# Substitutions in a Three-Helix Minibinder Against Ribosomal Protein bS6

## The starting design and how it sits

The target is small ribosomal subunit protein bS6 from Candidatus Desantisbacteria; the sequence shown may be one domain of it. The binder is a 94-residue helical minibinder. Every structure and every binding outcome described here is a computed prediction, and nothing has been measured.

Target sequence: MLRNYECVLVLDVVATDEEKEGIIQKIKEMLIQNQGEIEKVEEWGKRALAYSIKKKNEGNYLWLALKGNPELVKDMESYLKLNERILRHLILTRKVPAKIKIQKVKPKEMSANEQR

Starting binder sequence: SEEEVEERIEEQRRAFLIWVAGGGEGDTKFRRWLRGLEDILEENDRRSYEALEEMLELARNLRERAEEEGMPEELRRRAERIERAARERIRRQQ

Backbone model:
Amino acid sequence: MLRNYECVLVLDVVATDEEKEGIIQKIKEMLIQNQGEIEKVEEWGKRALAYSIKKKNEGNYLWLALKGNPELVKDMESYLKLNERILRHLILTRKVPAKIKIQKVKPKEMSANEQR
Amino acid sequence: SEEEVEERIEEQRRAFLIWVAGGGEGDTKFRRWLRGLEDILEENDRRSYEALEEMLELARNLRERAEEEGMPEELRRRAERIERAARERIRRQQ
């Protein structure tokens, strides 16, 4: 049974764009193996941390909306814990699907919302 | 106004998740997020259906966080009331 998740990644600010894209690609691979997908990726940018993490006072935040089977969490936890560029991660089950802004809002929404 | 309400809810949710993921604790910011949602409910426009669904999800996350961190019961109960209010308004629009 597929479930909805959201994931926040706090990346070391020294992580390059290539390293960030590699992390996203690895998560995508795990999703395919778990019959899932990334529904949305949002970059929330560099922000101060409430506490130092591994002697760092800031992090680069990335948010993902995911769909997959429950085994996805195990695979992701294992990977995310081992990646030294990831200072912290948060995976939450989401009972309401992530909002699909582009496909729900702009293609059909543009027509529907403009017609309202 | 409808899009403004949705943006306010999304901003509140994003701020909450940033705070939690960054190791944040404490009742003061949690109370401010609850007050923000209560204010939006008071301004609620029935035409903001998507805003109500996002509010419901954020209120649920706030309640679950309050339980996990052992926050004062009043904060959990406030989040529960917001959840119920949002769910009831969604039902009335159906």

In the predicted starting complex, the binder lays helix 1 and helix 3 against the target. Helix 1 covers a strand surface: binder Leu17 meets target Val8 and Trp44, Ile18 meets Trp44, Arg47 and Tyr61, and Val20 meets Leu90. Binder Arg13 forms a salt bridge with target Glu6, although target Arg94, also positive, lies close by. At the end of helix 1, Ala21 and Gly22 make backbone hydrogen bonds to target Arg88 and Ala50. Helix 3 faces a basic stretch of the target, where binder Glu54 pairs with Arg94 and Glu57 rests against the same arginine.

Each trial below applies one or two substitutions to the running best, which at first is the starting design.

## Trial 1: Ile18→Gln

Position 18 is on helix 1. In the starting design, its isoleucine touches target Trp44, Arg47 and Tyr61, a surface that is part aromatic and part charged.

Within the binder, the Ile18→Gln change increases its predicted affinity for the target. Gln18 keeps all three contacts while the pose shifts, and binder Glu6 and Glu10 now reach target Lys99. A likely reason is that a polar side chain suits the neighborhood of charged Arg47 better than a purely greasy one. Gln18 is carried forward.

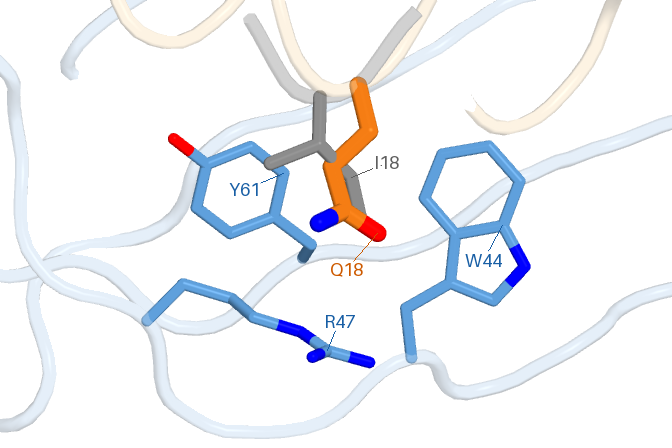
Close-up of Ile18→Gln with target Trp44, Arg47 and Tyr61; the old side chain is gray, the new one orange and the target's residues blue. The close-ups each come from a single predicted structure, whose polar contacts are dashed; the text follows the consensus of the predictions, so the two can differ.

## Trial 2: Glu50→Tyr + Glu54→Asn

Both positions are on helix 3. Glu50 only grazes target Val96, whereas Glu54 holds a salt bridge with Arg94 and also touches Val96.

The Glu50→Tyr + Glu54→Asn variant has been scored against the running best, and its predicted binding is judged far worse. Tyr50 settles against target Pro97 and Lys99, and the Asn54 side chain hydrogen-bonds to the backbone of Lys95. The probable cost is the lost charge pairing, since neutral asparagine cannot form a salt bridge with Arg94, but the two substitutions are not separated. The running best is unchanged.

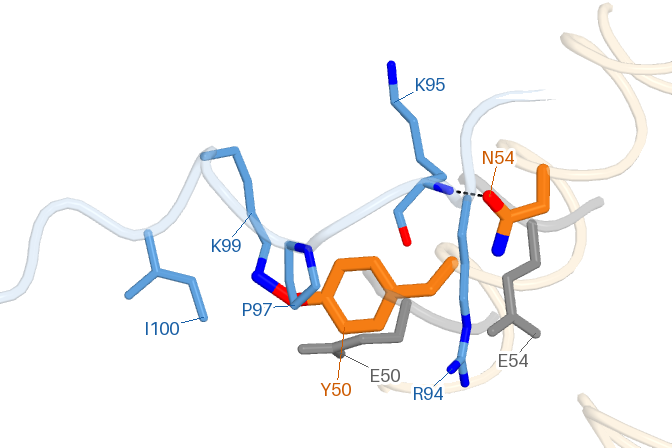
Close-up of Glu54→Asn and Glu50→Tyr, with the old binder laid onto the new pose and target Arg94, Lys95, Pro97, Lys99 and Ile100 drawn.

## Trial 3: Glu7→Met + Arg14→Ser

On helix 1, Glu7 has no steady contact with the target. Arg14 is busier: it pairs with target Glu42, lies against Trp44 and Trp63, and hydrogen-bonds to the backbone of Lys99.

Glu7→Met + Arg14→Ser seems to diminish predicted affinity severely. The model does not place this variant with confidence, so no new contacts can be described. Serine is small and uncharged, and it probably cannot replace what the long, positive arginine does; any part played by Met7 remains unknown. The running best stays in place.

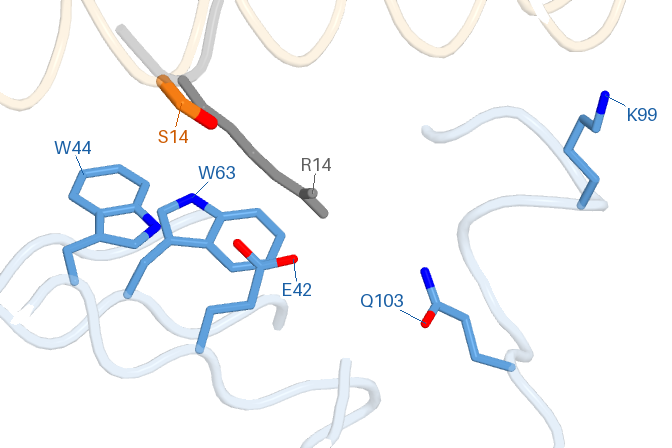
Close-up of Arg14→Ser with target Glu42, Trp44, Trp63, Lys99 and Gln103.

## Trial 4: Glu53→Met + Glu57→Val

These helix 3 residues face the target's basic stretch. Glu53 forms a salt bridge with Lys95 and touches Val96. Glu57 lies against Arg94 and Lys95, and its side chain hydrogen-bonds to the Lys95 backbone.

So, the Glu53→Met + Glu57→Val variant versus the running best: the variant is predicted to bind much more weakly. Its pose is too uncertain to yield contacts for either new side chain. Valine can offer neither a negative charge nor a side-chain hydrogen bond, which plausibly hurts at position 57, though the pair was tried only together. Neither substitution is kept.

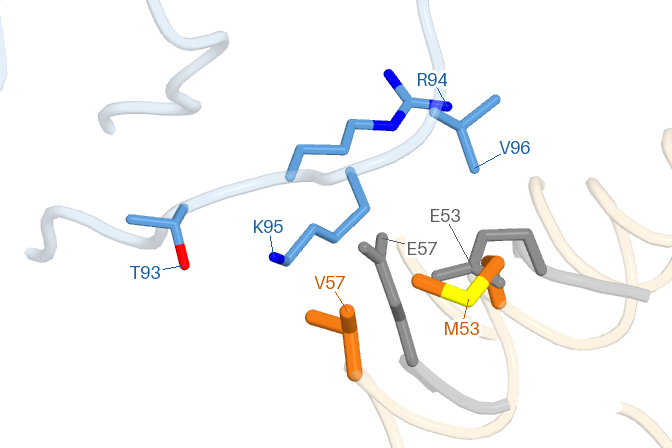
Close-up of Glu57→Val and Glu53→Met with target Thr93, Arg94, Lys95 and Val96.

## Trial 5: Arg13→Gln + Glu57→His

On helix 1, Arg13 forms its salt bridge with target Glu6 while sitting near Arg94. On helix 3, Glu57 has the Arg94 and Lys95 contacts described in the previous trial.

By the model's reckoning, the Arg13→Gln + Glu57→His variant is a weaker binder than the running best. Gln13 makes only slight contact with target Glu6 and Leu92. His57 finds new partners, with hydrogen bonds to Glu6, Arg94 and the Thr93 backbone, yet these do not make up the difference. Swapping a charged arginine for neutral glutamine removes the salt bridge to Glu6, a likely part of the loss. The running best stands.

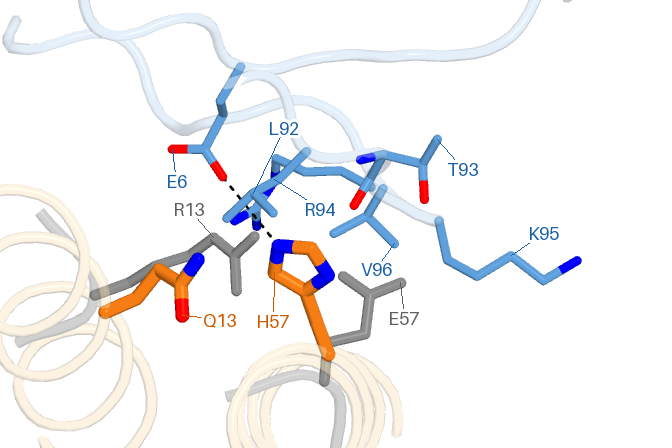
Close-up of Glu57→His and Arg13→Gln with target Glu6, Leu92, Thr93, Arg94, Lys95 and Val96.

## Trial 6: Arg13→Lys + Leu17→Ile

Both residues are on the target-facing side of helix 1. Arg13 pairs with target Glu6, and Leu17 fills in against Glu6, Val8 and Leu92.

Within the binder, the Arg13→Lys + Leu17→Ile change sharply decreases its predicted affinity for the target. On paper both substitutions are mild: lysine keeps the positive charge and isoleucine keeps the greasy character. Because the model reaches no dependable placement, the contacts cannot show which one matters or why. The original arginine and leucine remain in the running best.

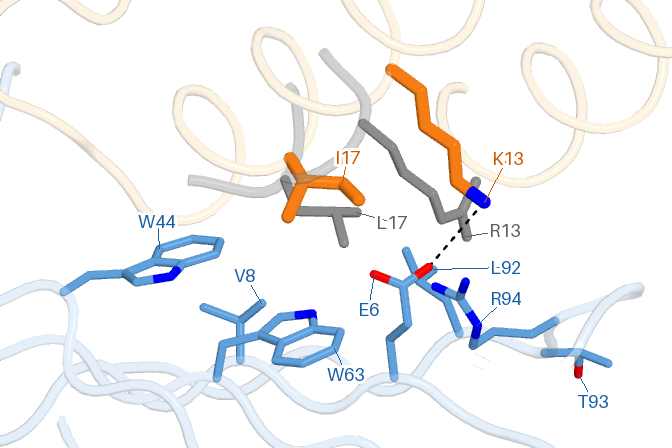
Close-up of Leu17→Ile and Arg13→Lys with target Glu6, Val8, Trp44, Trp63, Leu92, Thr93 and Arg94.

## Trial 7: Glu53→Phe + Glu54→Tyr

These neighbors on helix 3 both carry negative charge toward the target's basic stretch. Glu53 pairs with Lys95, Glu54 pairs with Arg94, and both touch Val96.

The Glu53→Phe + Glu54→Tyr variant has been scored against the running best, and its predicted binding is judged far worse. No reliable pose emerges for the two aromatic rings. As with the asparagine tried earlier at position 54, tyrosine cannot supply the negative charge that pairs with Arg94, which may explain part of the drop. The running best is retained.

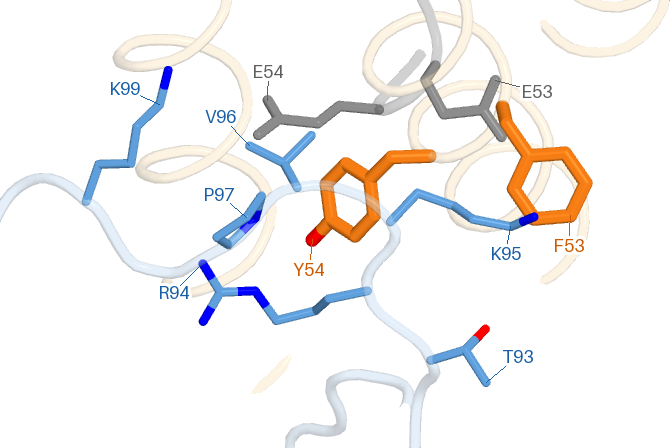
Close-up of Glu54→Tyr and Glu53→Phe with target Thr93, Arg94, Lys95, Val96, Pro97 and Lys99.

## Trial 8: Glu10→Ala + Leu56→Ala

Glu10, on helix 1, has mixed company: it pairs with target Arg94 and touches Lys99, but sits near the like charge of Glu6. Leu56, on helix 3, has no steady target contact.

Glu10→Ala + Leu56→Ala seems to enhance predicted affinity. Neither alanine makes a steady contact of its own. Elsewhere, Leu17 regains target Trp44, and the Arg60 side chain hydrogen-bonds to the Thr93 backbone. Relief from the repulsion between Glu10 and target Glu6 is one possible reason, but the two substitutions are not isolated. Both alanines join the running best.

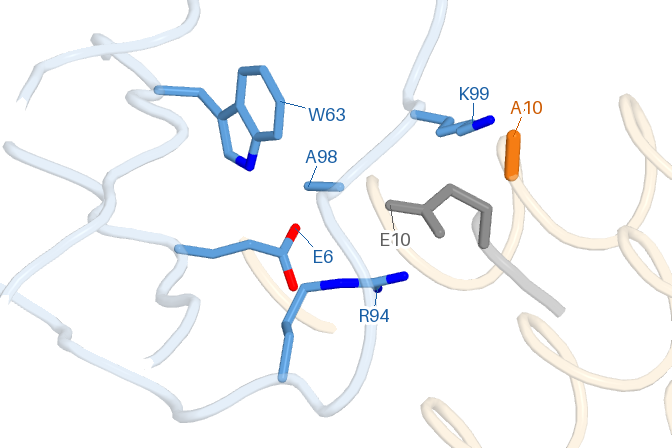
Close-up of Glu10→Ala with target Glu6, Trp63, Arg94, Ala98 and Lys99.

## Trial 9: Glu11→Trp + Arg14→Gln

Both sites are on helix 1. Glu11 has no steady target contact. Arg14 lies against target Trp44, with the like charge of target Arg47 nearby.

So, the Glu11→Trp + Arg14→Gln variant versus the running best: the two are predicted to bind about the same. Trp11 gains a broad set of neighbors, namely Gln103, Lys106, Pro107 and Met110, while Gln14 keeps the contact with Trp44. The added contacts bring no visible benefit, and nothing in the predicted pose explains why. The running best keeps Glu11 and Arg14.

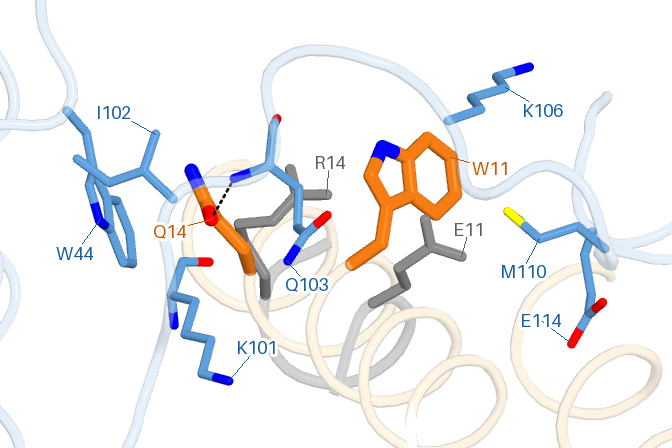
Close-up of Arg14→Gln and Glu11→Trp with target Trp44, Lys101, Ile102, Gln103, Lys106, Met110 and Glu114.

## Trial 10: Gly22→Ser + Glu57→Asp

Gly22, at the end of helix 1, shares a backbone-to-backbone hydrogen bond with target Ala50. Glu57, on helix 3, touches Arg94 and Lys95 and hydrogen-bonds to the Lys95 backbone.

By the model's reckoning, the Gly22→Ser + Glu57→Asp variant is a stronger binder than the running best. Ser22 keeps the backbone bond and adds contact with target Leu49. Asp57 keeps its charge and its hydrogen bond to the Lys95 backbone. The likely gain is the extra contact that serine has and glycine, lacking a side chain, cannot make, although aspartate's share is unresolved. Both substitutions are carried forward.

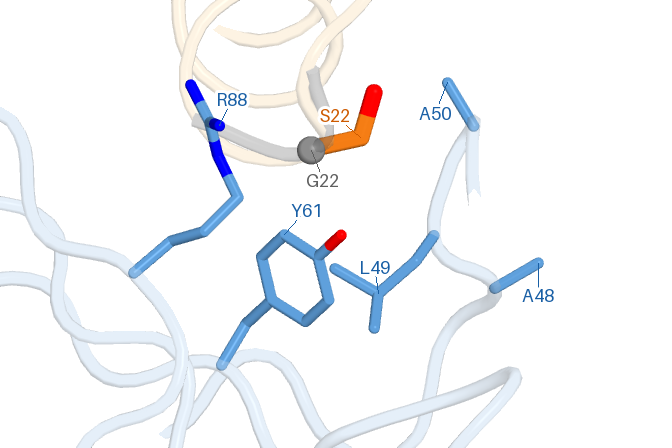
Close-up of Gly22→Ser with target Ala48, Leu49, Ala50, Tyr61 and Arg88.

## Trial 11: Ala10→Glu + Gln18→Ile

This pair returns two helix 1 positions to their starting residues. Ala10 only brushes target Ile100, while Gln18 touches Trp44 and Arg47.

Within the binder, the Ala10→Glu + Gln18→Ile change decreases its predicted affinity for the target. Glu10 gains no steady contact, and Ile18 touches the same two residues as Gln18 did. With the contacts at position 18 unchanged, the polarity of glutamine beside Arg47 again looks like the plausible difference, but Glu10 may contribute. Ala10 and Gln18 stay.

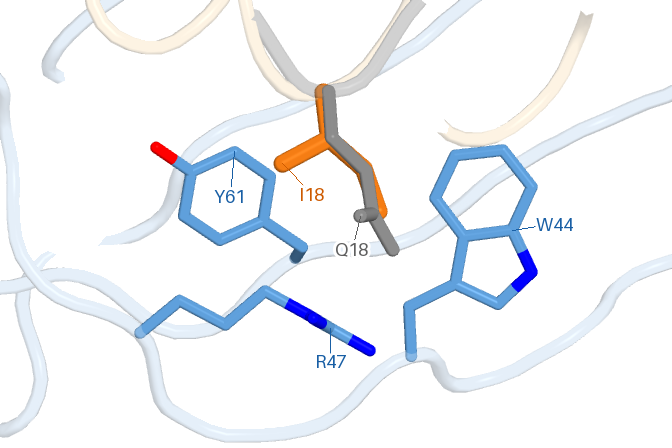
Close-up of Gln18→Ile with target Trp44, Arg47 and Tyr61.

## Trial 12: Arg14→Phe + Asp57→Asn

On helix 1, Arg14 now lies against target Trp44 and Ile102. On helix 3, the Asp57 side chain hydrogen-bonds to the Lys95 backbone.

The Arg14→Phe + Asp57→Asn variant has been scored against the running best, and its predicted binding is judged far worse. Phe14 touches Trp44, Arg47 and Ile102, so it is not short of contacts. Asn57 moves to Arg94 and gives up the bond to Lys95. The loss of negative charge at position 57, in a basic neighborhood, is a reasonable suspect, though Phe14 cannot be cleared. The running best is unchanged.

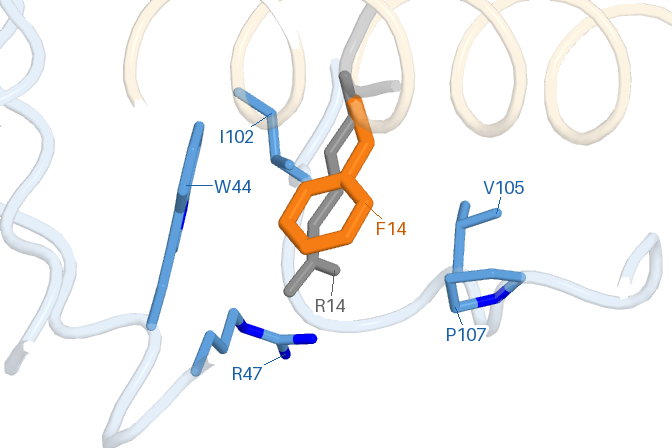
Close-up of Arg14→Phe with target Trp44, Arg47, Ile102, Val105 and Pro107.

## Trial 13: Gln18→Met + Ser22→Val

Both positions are on helix 1. Gln18 touches target Trp44 and Arg47; Ser22 touches Leu49 and holds the backbone bond with Ala50.

Gln18→Met + Ser22→Val seems to diminish predicted affinity. Met18 even adds Tyr61 to its contacts, but Val22 trades its old partners for a backbone hydrogen bond to Tyr51 and contact with Ile53. The pose shifts, and Val20 loses its backbone bond to Arg88. Replacing two polar side chains with greasy ones probably suits this partly polar edge poorly. Neither substitution is kept.

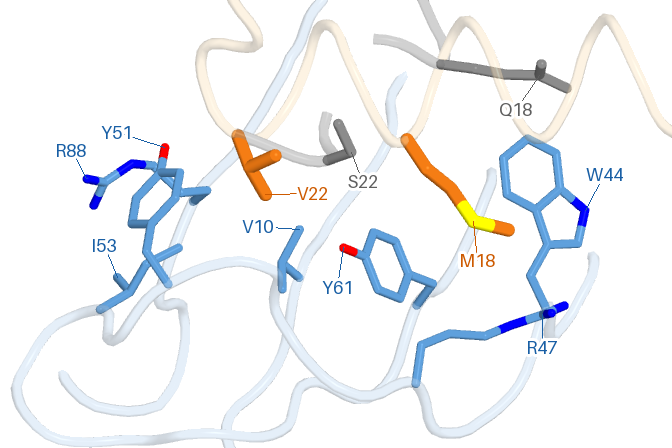
Close-up of Ser22→Val and Gln18→Met with target Val10, Trp44, Arg47, Tyr51, Ile53, Tyr61 and Arg88.

## Trial 14: Asn61→Arg

Asn61, on helix 3, makes only light contact with target Leu92 and Thr93.

So, the Asn61→Arg variant versus the running best: the variant is predicted to bind far more weakly. Yet Arg61 looks well occupied, with a salt bridge to target Glu6, contact with Leu92 and a side-chain hydrogen bond to the Thr93 backbone. Meanwhile the pose shifts, and binder Asp57 ends up near the like charge of Glu6. The contacts do not clearly explain so large a loss. Asn61 remains.

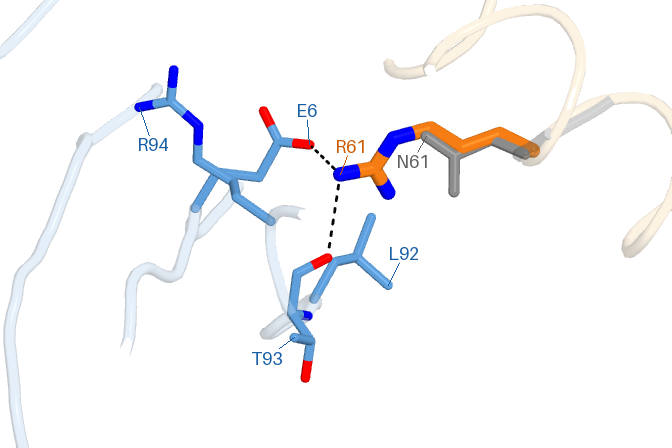
Close-up of Asn61→Arg, with the old binder laid onto the new pose and target Glu6, Leu92, Thr93 and Arg94 drawn.

## Trial 15: Leu17→Val + Ser22→Ala

Leu17 fills in against target Trp44 and Leu92 from helix 1. Ser22 touches Leu49 and keeps its backbone bond with Ala50.

By the model's reckoning, the Leu17→Val + Ser22→Ala variant is a weaker binder than the running best. Val17 still meets Trp44 but loses Leu92, while Ala22 holds the backbone bond but loses Leu49. Both new side chains are smaller, so reduced contact is the likely cause, with the shares unresolved. Leu17 and Ser22 stay.

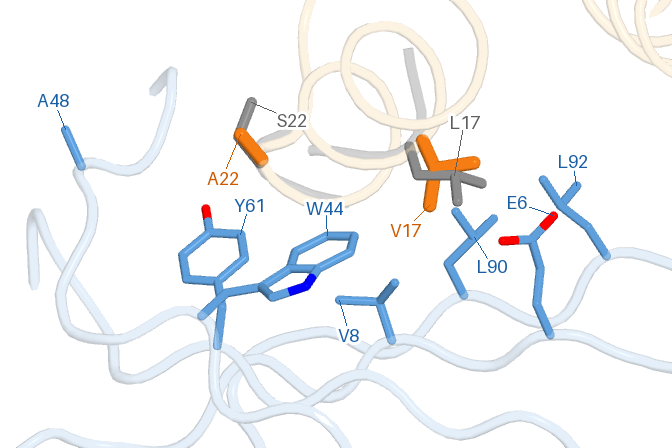
Close-up of Ser22→Ala and Leu17→Val with target Glu6, Val8, Trp44, Ala48, Tyr61, Leu90 and Leu92.

## Trial 16: Glu53→Leu + Asn61→Leu

Both sites are on helix 3. In the running best, Glu53 just grazes target Val96, and Asn61 has its light contact with Leu92 and Thr93.

Within the binder, the Glu53→Leu + Asn61→Leu change increases its predicted affinity for the target. Leu61 now sits firmly against Leu92, while Leu53 still does little more than graze Val96. The pose shifts, and binder Glu6 pairs with target Lys99. Matching a greasy side chain to target Leu92 is the likelier source of the gain, but Leu53 is not ruled out. Both leucines enter the running best.

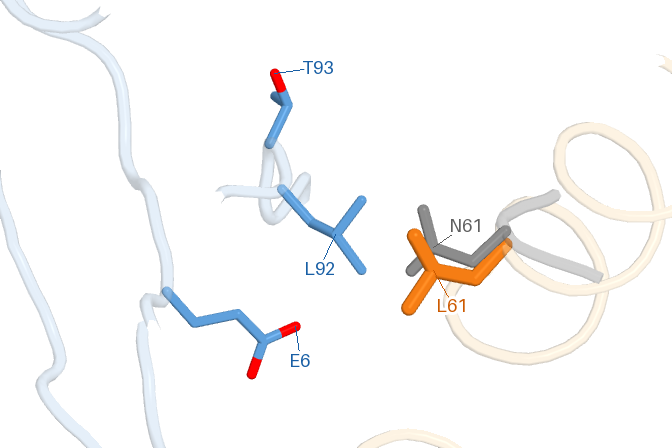
Close-up of Asn61→Leu with target Glu6, Leu92 and Thr93.

## The final design

The design from Trial 16 is the overall best, and it is predicted to bind far better than the starting design. It carries Ala10, Gln18, Ser22, Leu53, Ala56, Asp57 and Leu61.

Final binder sequence: SEEEVEERIAEQRRAFLQWVASGGEGDTKFRRWLRGLEDILEENDRRSYEALLEMADLARLLRERAEEEGMPEELRRRAERIERAARERIRRQQ

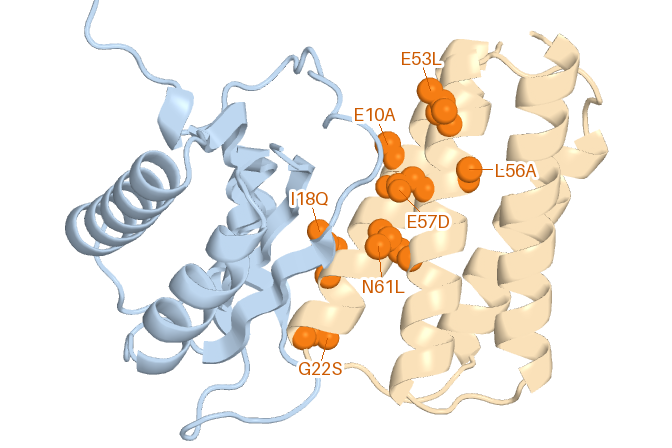
The whole final complex, with the target pale blue, the binder pale orange and the side chains that differ from the start shown as orange spheres.

## What this target wants from a binder

The predictions favor a helix 1 that is greasy at its center and polar beside it. Leucine at 17 fits against target Trp44; isoleucine and valine there both came with losses, each alongside another substitution. Position 18 favors glutamine: its gain over isoleucine was seen in isolation, and methionine also fared worse in a pair. Serine at 22 is favored over valine and alanine, again in pairs, while Val20 and Ala21 supply backbone hydrogen bonds to Arg88.

Charge should complement the target. Arginine at 13 answers Glu6, and neither glutamine nor lysine was tolerated in the pairs tried. Glutamate at 54 answers Arg94. Position 57 favors an acid near Lys95, with aspartate in the best design. At 14, a long polar side chain against Trp44 seems adequate: glutamine held level in a pair, while serine and phenylalanine appeared in much weaker variants.

Position 61 favors leucine against Leu92, and arginine there, tried alone, is predicted to be very costly. The things to avoid are neutral replacements at 54 and 57, greasy ones at 18, and trust in contact counts alone, since several variants gained contacts without gaining predicted affinity.